Nanobody mutations against an ABM domain-containing protein

A lone phenylalanine, set in a helix, is the only aromatic residue in this site on the ABM domain-containing protein of Hymenobacter metallicola. Around it lie helices rich in charged side chains and a strand bearing valines and a leucine.

Target: MDSSHVQVARVVVNATKLDQYRAALKEQVETSMRIEPGVLLLYAVADKKNLTHITLMERYASEAARQAHMKAPHFLKYRATVKEMVQSVVLVETTPIVLEAKPQRSGKF

Starting nanobody: QVQLQESGGGLVQPGGSLRLSCAASGTLSDLFVLGWYRQAPGKERELVASISGGGYINYAESVEGRFTISRDNVKNTLYLQMNSLKPEDTAMYYCRDAYATSWGQGTQVTVSS

Co-folded model of the target and the binder:
């Protein structure tokens, strides 16, 4: 069963470190989407009523792609940077029901 | 990858206590968010306790007040002290970093009168 290709992470962050955490997370996500073809989607959102509660939706092309991401230098840098900013992480294994997104449009003229 | 090995399980009567140990093959403080998980027969694995790199501790509601997670960076070991054990705590117990890619063998806890 291939439920490991779509993963949800629930992260609680120390409120006094929130800006630093968001910067580190943004850098990691943007790097992954640029240079790892096996990382298909990384969405990170904060609960509007409590900005320290962050949810990530992650989609990988394969389990091998997910494992490669976990070993990537920019991901390891992120882990090291945020290790003491994070209060908890819960990874939720999922079974996809539907996976749809519109293609991004390029701004060509 | 740091490997983690569970031990300390056993058979205990309701109301009894056990301490689980999780020995690391590498430096425990280099891991990200460490947790104890359990899987009862016919059920999904669930997180019961976690400790972050900054020392923040979280418990599942079902074990809060009865279980205590701790780590000893000198002995390179994560612990779960389980007090006031109930039959519903019967499960295979595992320790793992949140971002690990595999599970260990686990250690069985059986609470039976």
């Amino acid at each position: 069963m291939d439920s490991s290709h779509v993963q949800v992470a629930r992260v609680v962050v120390n409120a006094t470190k929130l800006d630093q955490y968001r910067a580190a997370l943004k850098e990691q996500v943007e790097t992954s989407m640029r240079i790892e073809p096996g990382v298909l989607l990384l969405y990170a959102v904060a609960d509007k009523k409590n900005l320290t509660h962050i949810t990530l939706m992650e989609r990988y092309a394969s389990e091998a792609a997910r494992q490669a991401h976990m070993k990537a230098p920019h991901f390891l840098k992120y882990r090291a940077t945020v290790k003491e900013m994070v209060q908890s992480v819960v990874l939720v294994e999922t079974t996809p029901i539907v996976l749809e997104a519109k293609p991004q449009r390029s701004g060509k003229f | 990858q740091v490997q983690l090995q569970e031990s300390g399980g056993g058979l205990v009567q309701p109301g009894g206590s056990l301490r689980l140990s999780c020995a690391a093959s590498g430096t425990l403080s280099d891991l990200f968010v460490l947790g104890w998980y359990r899987q009862a027969p016919g059920k999904e694995r669930e997180l019961v306790a976690s400790i972050s790199g900054g020392g923040y501790i979280n418990y599942a509601e079902s074990v809060e007040g009865r279980f205590t997670i701790s780590r000893d960076n000198v002995k390179n070991t994560l612990y779960l002290q389980m007090n006031s054990l109930k039959p519903e705590d019967t499960a295979m117990y595992y320790c793992r970093d949140a971002y690990a890619t595999s599970w260990g063998q686990g250690t069985q806890v059986t609470v039976s009168s």

All structures and outcomes here are computed, and only experiments could confirm them. Numbering is sequential along each chain.

At the start, the binder's Phe32, Val33, Ala98 and Tyr99 gather around the target's Val89, while CDR2, the second of its three binding loops, meets the target's Gln87. Each round mutates the baseline, the best design so far. In every contact below, the binder residue comes first and its target partners follow.

Round 1. Problem: Leu31 in CDR1 grazes Arg79 and Lys83, while Ser52 in CDR2 hydrogen-bonds to the Val86 backbone and rests on Gln87. Suppose Leu31Met and Ser52Gly were present. Would this be a poorer binder? Solution: No, it is predicted to be about as good, and the baseline stays. Met31 and Gly52 make only faint contact, but Gly53 gains a backbone hydrogen bond to Val86, which may make up for the serine's.

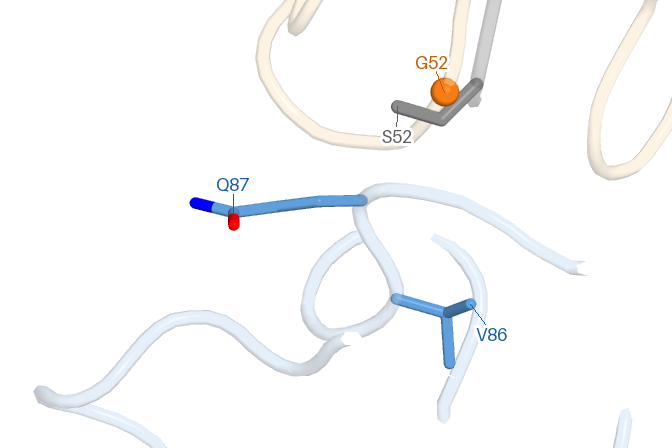
Ser52Gly beside Val86 and Gln87, with the old side chain gray, the new residue orange and the target's residues blue. In every panel, a dashed line is a polar contact in that particular model; a bond that most other predictions lack is treated as absent in the text.

Round 2. Problem: In CDR2, Ser52 bonds to the Val86 backbone, and both it and Tyr56 lie against Gln87. What do Ser52Asn and Tyr56Asp do to the strength of the complex? Solution: They are predicted to weaken it and are dropped. No reliable pose emerges, but aspartate plausibly covers the target's Gln87 less well than a broad ring.

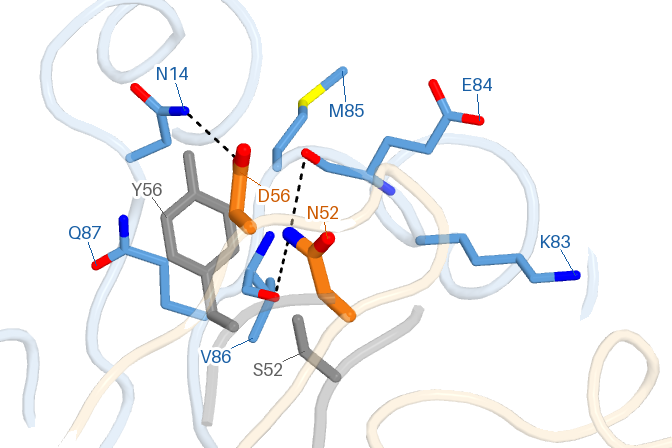
Ser52Asn and Tyr56Asp with the target's Asn14 and Lys83 through Gln87.

Round 3. Problem: In CDR3, Tyr99 touches Met70, Phe75, Val89 and Leu91, Ala100 has no steady partner, and Thr101 meets Gln67. Relative to the baseline, is the Tyr99His, Ala100Gly, Thr101Pro variant tighter or looser? Solution: Tighter, by prediction, and it becomes the baseline. His99 sits against Met70, Phe75 and Arg79, the Gly100 backbone bonds to Arg66, and Pro101 only brushes Arg66 and Gln67. In the framework, Tyr37 now meets Leu91 and bonds to its backbone, and Arg45 forms a salt bridge with Glu93. Phe32 leaves Val89, and Asp97 loses its bridge to Arg79. Flexible glycine beside rigid proline may reshape the loop and let the framework approach.

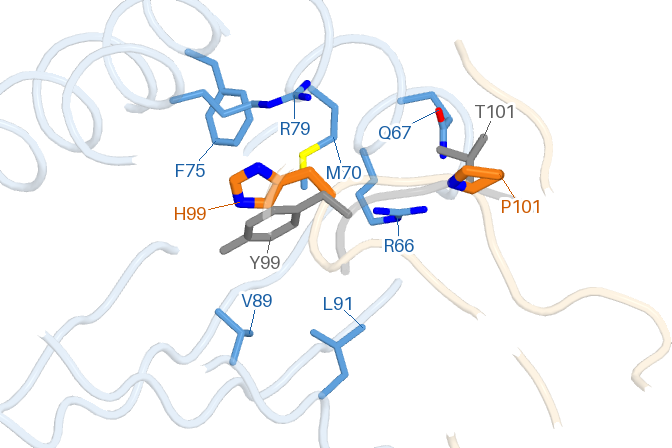
Tyr99His and Thr101Pro among the target's Arg66, Gln67, Met70, Phe75 and Arg79.

Round 4. Problem: Val33 in CDR1 touches Val89, Tyr56 now bonds to Asn14 as well as covering Gln87, and His99 meets Met70, Phe75 and Arg79. Do Val33Met, Tyr56Phe and His99Tyr improve binding? Solution: No, predicted binding is far worse, and the baseline stands. Met33 adds contact with Ser88, and Tyr99 trades Arg79 for Val89 and Leu91. Phe56, lacking a hydroxyl, loses Asn14, while Tyr37 and Arg45 lose Leu91 and Glu93. The added packing apparently cannot repay these losses.

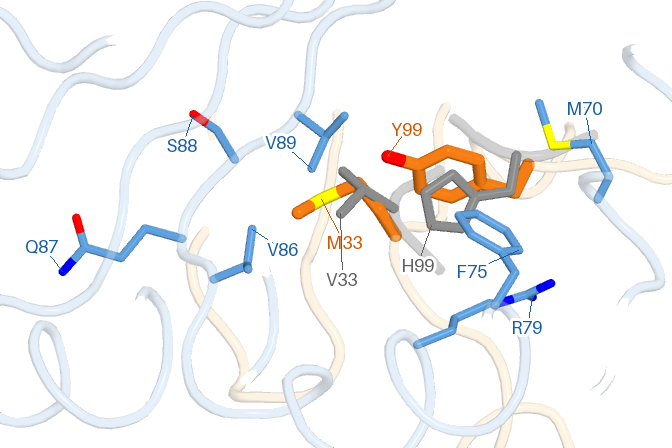
His99Tyr and Val33Met near the target's Met70, Phe75, Arg79, Ser88 and Val89.

Round 5. Problem: Leu31 skims Arg79 and Lys83, and Gly53 in CDR2 skims Lys83 and Glu84. Would you expect Leu31Met and Gly53Pro to loosen the binder's hold? Solution: No, the modelled hold tightens, and both are kept. Pro53 settles against Lys83 and Met31 just reaches Arg79, though Phe32 loses Lys83 and Ser52 its bond to Val86. Proline, which stiffens a loop, seems the likelier contributor, but neither mutation is tested alone.

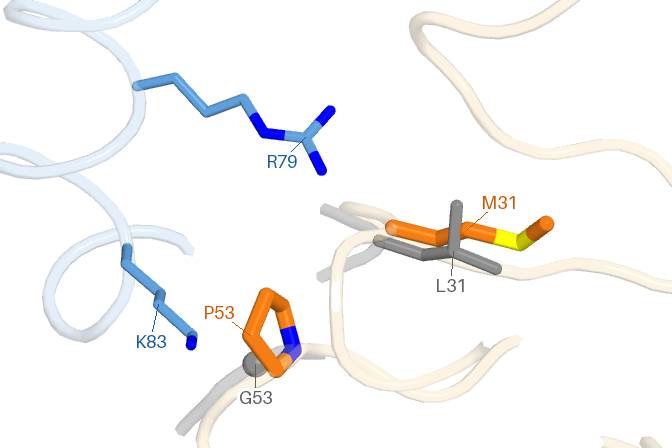
Gly53Pro and Leu31Met with the target's Arg79 and Lys83.

Round 6. Problem: Pro53 rests on Lys83, Arg96 in CDR3 lies on Leu91 near the like-charged Arg66, and Gly100 bonds to Arg66. Suppose Pro53Asn, Arg96Asp and Gly100Leu were present. Would this be a poorer binder? Solution: Yes, far poorer by prediction, so they are discarded. The pose is uncertain. Any relief of charge repulsion may be outweighed by lost packing or a disturbed loop.

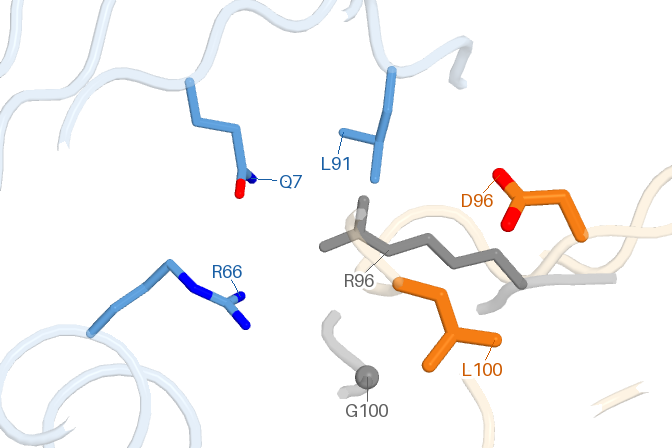
Arg96Asp and Gly100Leu with the target's Gln7, Arg66 and Leu91.

Round 7. Problem: Pro53 contacts Lys83, while Pro101 lightly touches Glu63, Arg66 and Gln67. What do Pro53Met and Pro101Tyr do to the strength of the complex? Solution: They greatly weaken it in the model and are not kept. Met53 retains Lys83, Tyr101 lies against Gln67 and Lys71, and Asp97 again bridges to Arg79. However, Tyr37 loses its bond to Leu91 and Arg96 its packing there, suggesting that the target's strand matters more than extra helix contact.

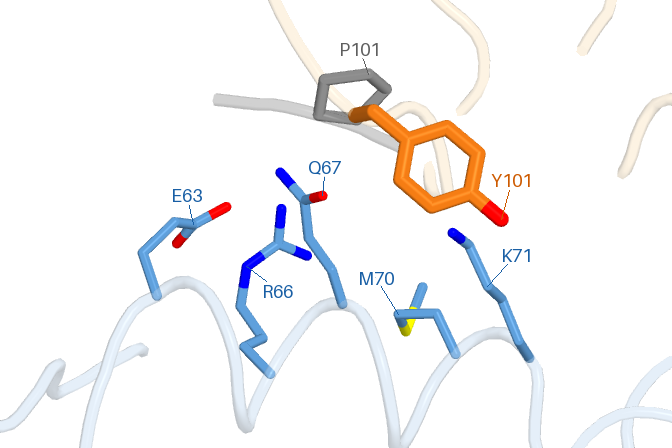
Pro101Tyr beside the target's Glu63, Arg66, Gln67, Met70 and Lys71.

Round 8. Problem: The backbone of Asp30 in CDR1 bonds to Arg79, and Pro101 skims the helix around Gln67. Is the Asp30Ser, Pro101Thr variant tighter or looser than the baseline? Solution: Looser, as computed, so nothing carries forward. Ser30 only grazes Lys83, and Thr101 meets Gln67. Asp97 regains its bridge to Arg79, but Tyr37 loses its bond to Leu91, Arg45 its bridge to Glu93 and Leu47 its contact with Val90. The framework seems less well seated.

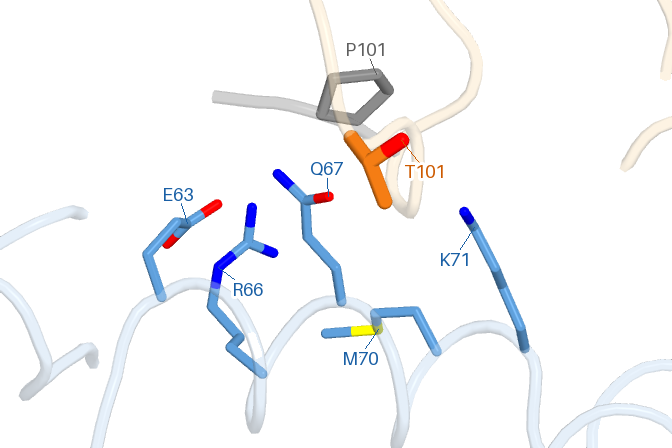
Pro101Thr with the target's Glu63, Arg66, Gln67, Met70 and Lys71.

Round 9. Problem: Gly100 bonds to Arg66, and Pro101 brushes Glu63, Arg66 and Gln67. Do Gly100Thr and Pro101Ser improve binding? Solution: No, they make predicted binding worse and are set aside. Both new residues make only glancing contact, and the bond to the target's Arg66 disappears, although Val33 gains Ser88. The glycine and proline may hold the backbone in position for that bond.

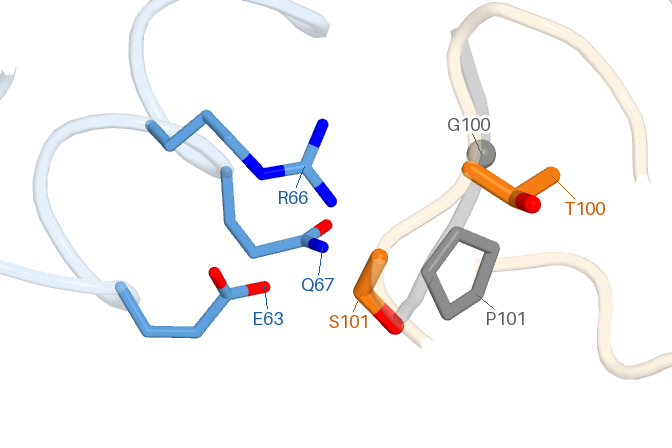
Pro101Ser and Gly100Thr near the target's Glu63, Arg66 and Gln67.

Round 10. Problem: Pro53 touches Lys83, and His99 touches Met70, Phe75 and Arg79. Would you expect Pro53Ala and His99Tyr to loosen the hold? Solution: Yes, the computed hold loosens, and the baseline remains. Ala53 keeps Lys83, while Tyr99 bonds to Glu58 and swaps Arg79 for Leu91. Tyr37 and Gly100 lose their hydrogen bonds, and Arg96 leaves Leu91. As in round 4, the larger ring may compete with the framework for the target's Leu91.

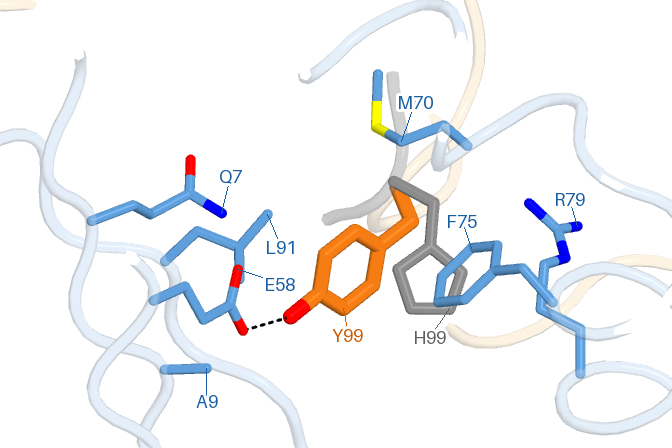
His99Tyr among the target's Glu58, Met70, Phe75, Arg79 and Leu91.

Round 11. Problem: Phe32 in CDR1 nestles against Arg79, Val82 and Val86, Pro53 meets Lys83, and Tyr56 engages Asn14 and Gln87. Suppose Phe32Ser, Pro53Leu and Tyr56Ile were present. Would this be a poorer binder? Solution: Yes, it is predicted to be poorer and is dropped. Ser32 bonds to the Lys83 backbone, Leu53 spans Lys83 and Glu84, and Ile56 keeps only Gln87. Farther off, His99 loses Met70 and Gly100 its bond to Arg66, so removing the rings may shift the whole binder.

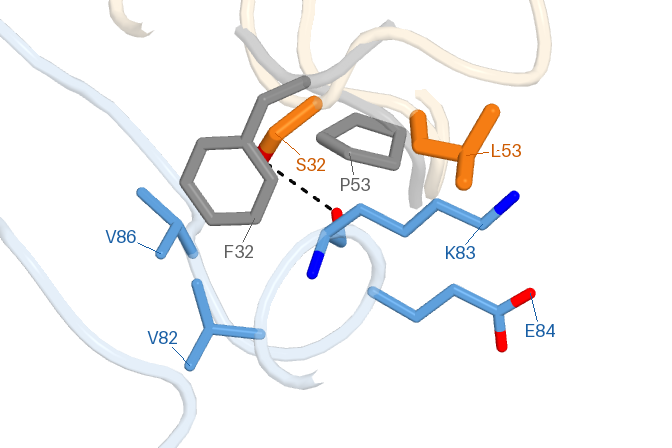
Phe32Ser and Pro53Leu by the target's Val82, Lys83, Glu84 and Val86, with the old binder laid onto the new pose.

Round 12. Problem: Ser29 in CDR1 grazes Lys83, Tyr56 engages Asn14 and Gln87, and Ala98 in CDR3 touches Val89. What do Ser29Asn, Tyr56Arg and Ala98Gly do to the strength of the complex? Solution: They sharply reduce its predicted strength, and the baseline stays. Asn29 and Gly98 make backbone hydrogen bonds to Lys83 and Arg79 respectively. Yet Arg56 keeps only Gln87, Gly98 has no methyl group to offer Val89, and His99 leaves Arg79. These losses probably outweigh the new bonds.

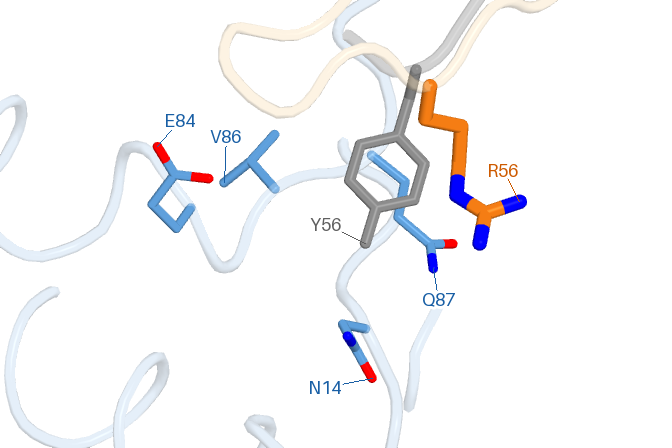
Tyr56Arg with the target's Asn14, Glu84, Val86 and Gln87.

Round 13. Problem: Tyr56 bonds to Asn14 and covers Gln87, while Pro101 skims the helix around Gln67. Is the Tyr56Ser, Pro101Trp variant tighter or looser than the baseline? Solution: Much looser in the model, so it is discarded. Trp101 makes backbone hydrogen bonds to Arg66 and Gln67 and presses on Gln67 and Lys71. Ser56 keeps Gln87 but not Asn14. That missing bond or the loss of proline's rigidity may be responsible, though the contacts hardly explain so large a drop.

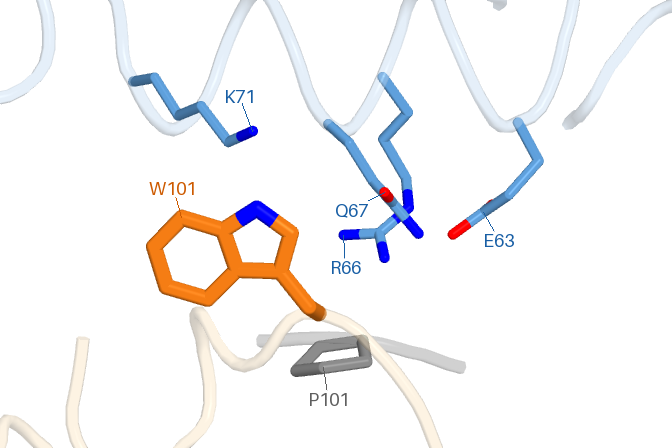
Pro101Trp beside the target's Glu63, Arg66, Gln67 and Lys71.

Round 14. Problem: Met31 brushes Arg79, Val33 rests on Val89, and Ser50 in CDR2 just reaches Ser88. Do Met31Trp, Val33Tyr and Ser50Leu improve binding? Solution: No, computed binding is far worse, and none is kept. There is no trustworthy pose to inspect, but all three side chains grow, so crowding against the target is a reasonable guess.

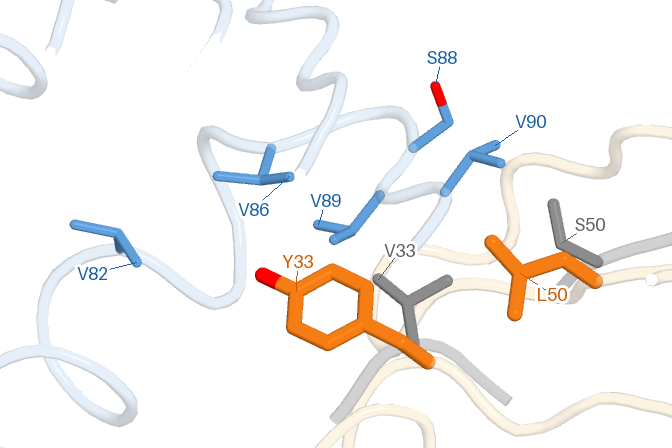
Val33Tyr and Ser50Leu near the target's Val82, Val86, Ser88, Val89 and Val90.

Round 15. Problem: Pro53 lies on Lys83, Gly100 bonds to Arg66, and Pro101 grazes Glu63, Arg66 and Gln67. Would you expect Pro53Glu, Gly100Asp and Pro101Asp to loosen the hold? Solution: Yes, the predicted hold loosens greatly, and the baseline stands. The binder cannot be placed with confidence. Acids might seem to suit the target's Lys83 and Arg66, but its Glu84 and Glu63 are also close, and both binder loops may lose their shape.

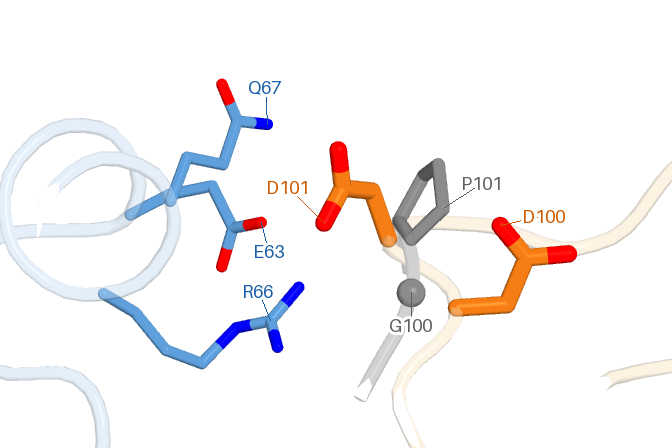
Pro101Asp and Gly100Asp with the target's Glu63, Arg66 and Gln67.

Round 16. Problem: Met31 skims Arg79, Asn58 in CDR2 bonds to the Gln87 backbone, and Asp97 lightly touches Arg79 and Leu91. Suppose Met31Glu, Asn58Ser and Asp97Gln were present. Would this be a poorer binder? Solution: Yes, a far poorer one by prediction, so they are dropped. Ser58 may be too short to reach the Gln87 backbone, but without a dependable pose the cause stays open.

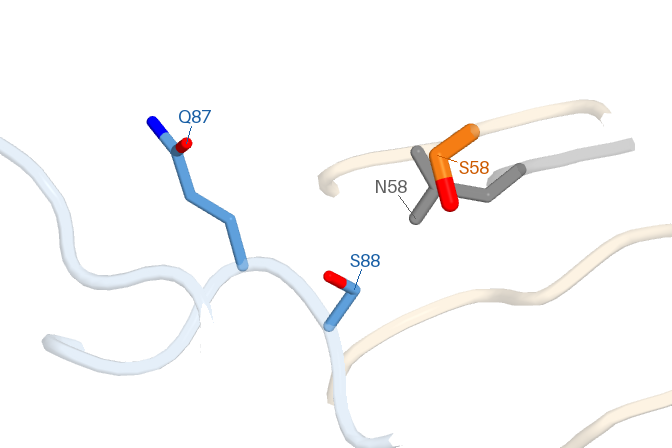
Asn58Ser beside the target's Gln87 and Ser88.

Round 17. Problem: Ser29 grazes Lys83, and Gly54 in CDR2 grazes Lys83 and Glu84. What do Ser29Asp and Gly54Ala do to the strength of the complex? Solution: They are predicted to strengthen it, and both join the baseline. Asp29 makes a backbone hydrogen bond to Lys83, and Ala54 rests against Glu84, with nothing lost elsewhere. The acid may suit the nearby lysine's charge, while the methyl group may fill a small gap.

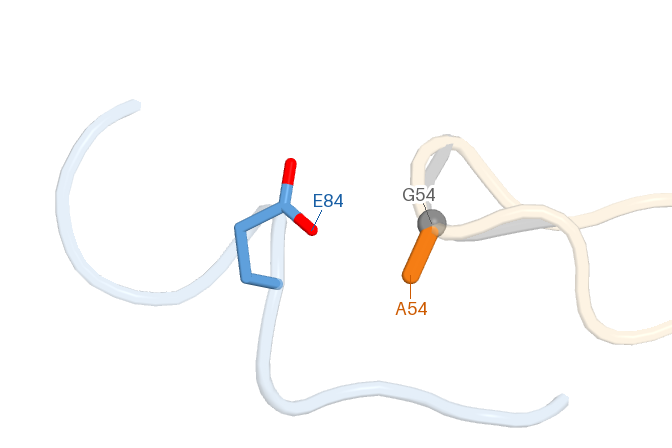
Gly54Ala next to the target's Glu84.

Round 18. Problem: Tyr56 engages Asn14 and Gln87, and Arg96 lies on Leu91 close to Arg66. Is the Tyr56Ser, Arg96Trp variant tighter or looser than the baseline? Solution: Far looser, as modelled, and it is not kept. Trp96 retains Leu91, Ser102 gains a bond to Glu63, and Trp103 shifts its packing from Glu93 to Leu91. Ser56 again keeps Gln87 but loses Asn14. The parallel with round 13 casts suspicion on Tyr56Ser without isolating it.

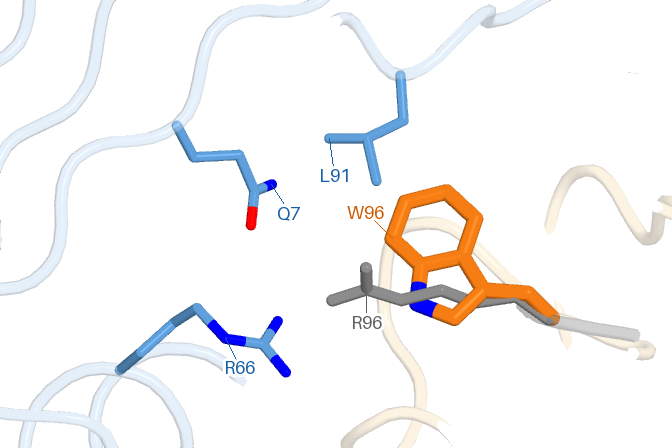
Arg96Trp with the target's Gln7, Arg66 and Leu91.

The best design comes from round 17 and is predicted to bind far better than the start. It carries Ser29Asp, Leu31Met, Gly53Pro, Gly54Ala, Tyr99His, Ala100Gly and Thr101Pro.

Final nanobody: QVQLQESGGGLVQPGGSLRLSCAASGTLDDMFVLGWYRQAPGKERELVASISPAGYINYAESVEGRFTISRDNVKNTLYLQMNSLKPEDTAMYYCRDAHGPSWGQGTQVTVSS

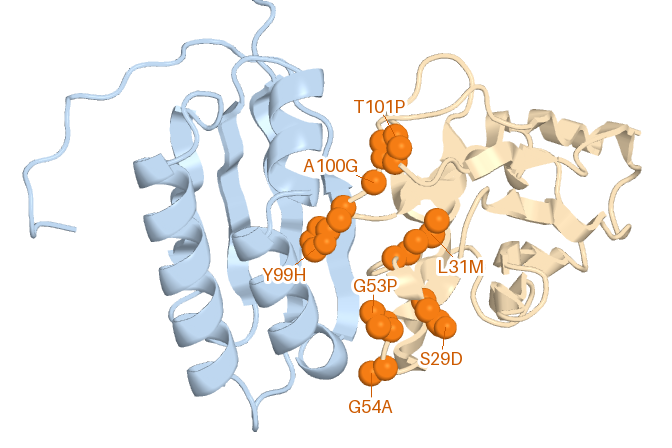
The whole final complex, with the target pale blue, the binder pale orange and side chains that differ from the start as orange spheres.

The predictions favor a binder that grips the target's strand with both loops and framework. Small nonpolar Val33 and Ala98 cover Val89, Leu47 meets Val90, Tyr37 and Arg96 hold Leu91, and positive Arg45 pairs with Glu93. Aromatic Phe32 lies against Val82 and Val86, and Asn58 bonds to the Gln87 backbone. Tyr56 offers a ring to Gln87 and a hydroxyl to Asn14, and every variant that replaces it fares worse.

Along the helices, the predictions favor compact residues: His99 against Met70, Phe75 and Arg79, Gly100 and Pro101 by Arg66, and Asp29, Pro53 and Ala54 around Lys83 and Glu84. They disfavor tyrosine at binder position 99, added bulk at 33 and 50, and acids or other replacements at 53, 100 and 101. Because the mutations come in groups, each preference is an inference. The broadest is to avoid gaining helix contacts at the expense of those with the target's Leu91 and Glu93.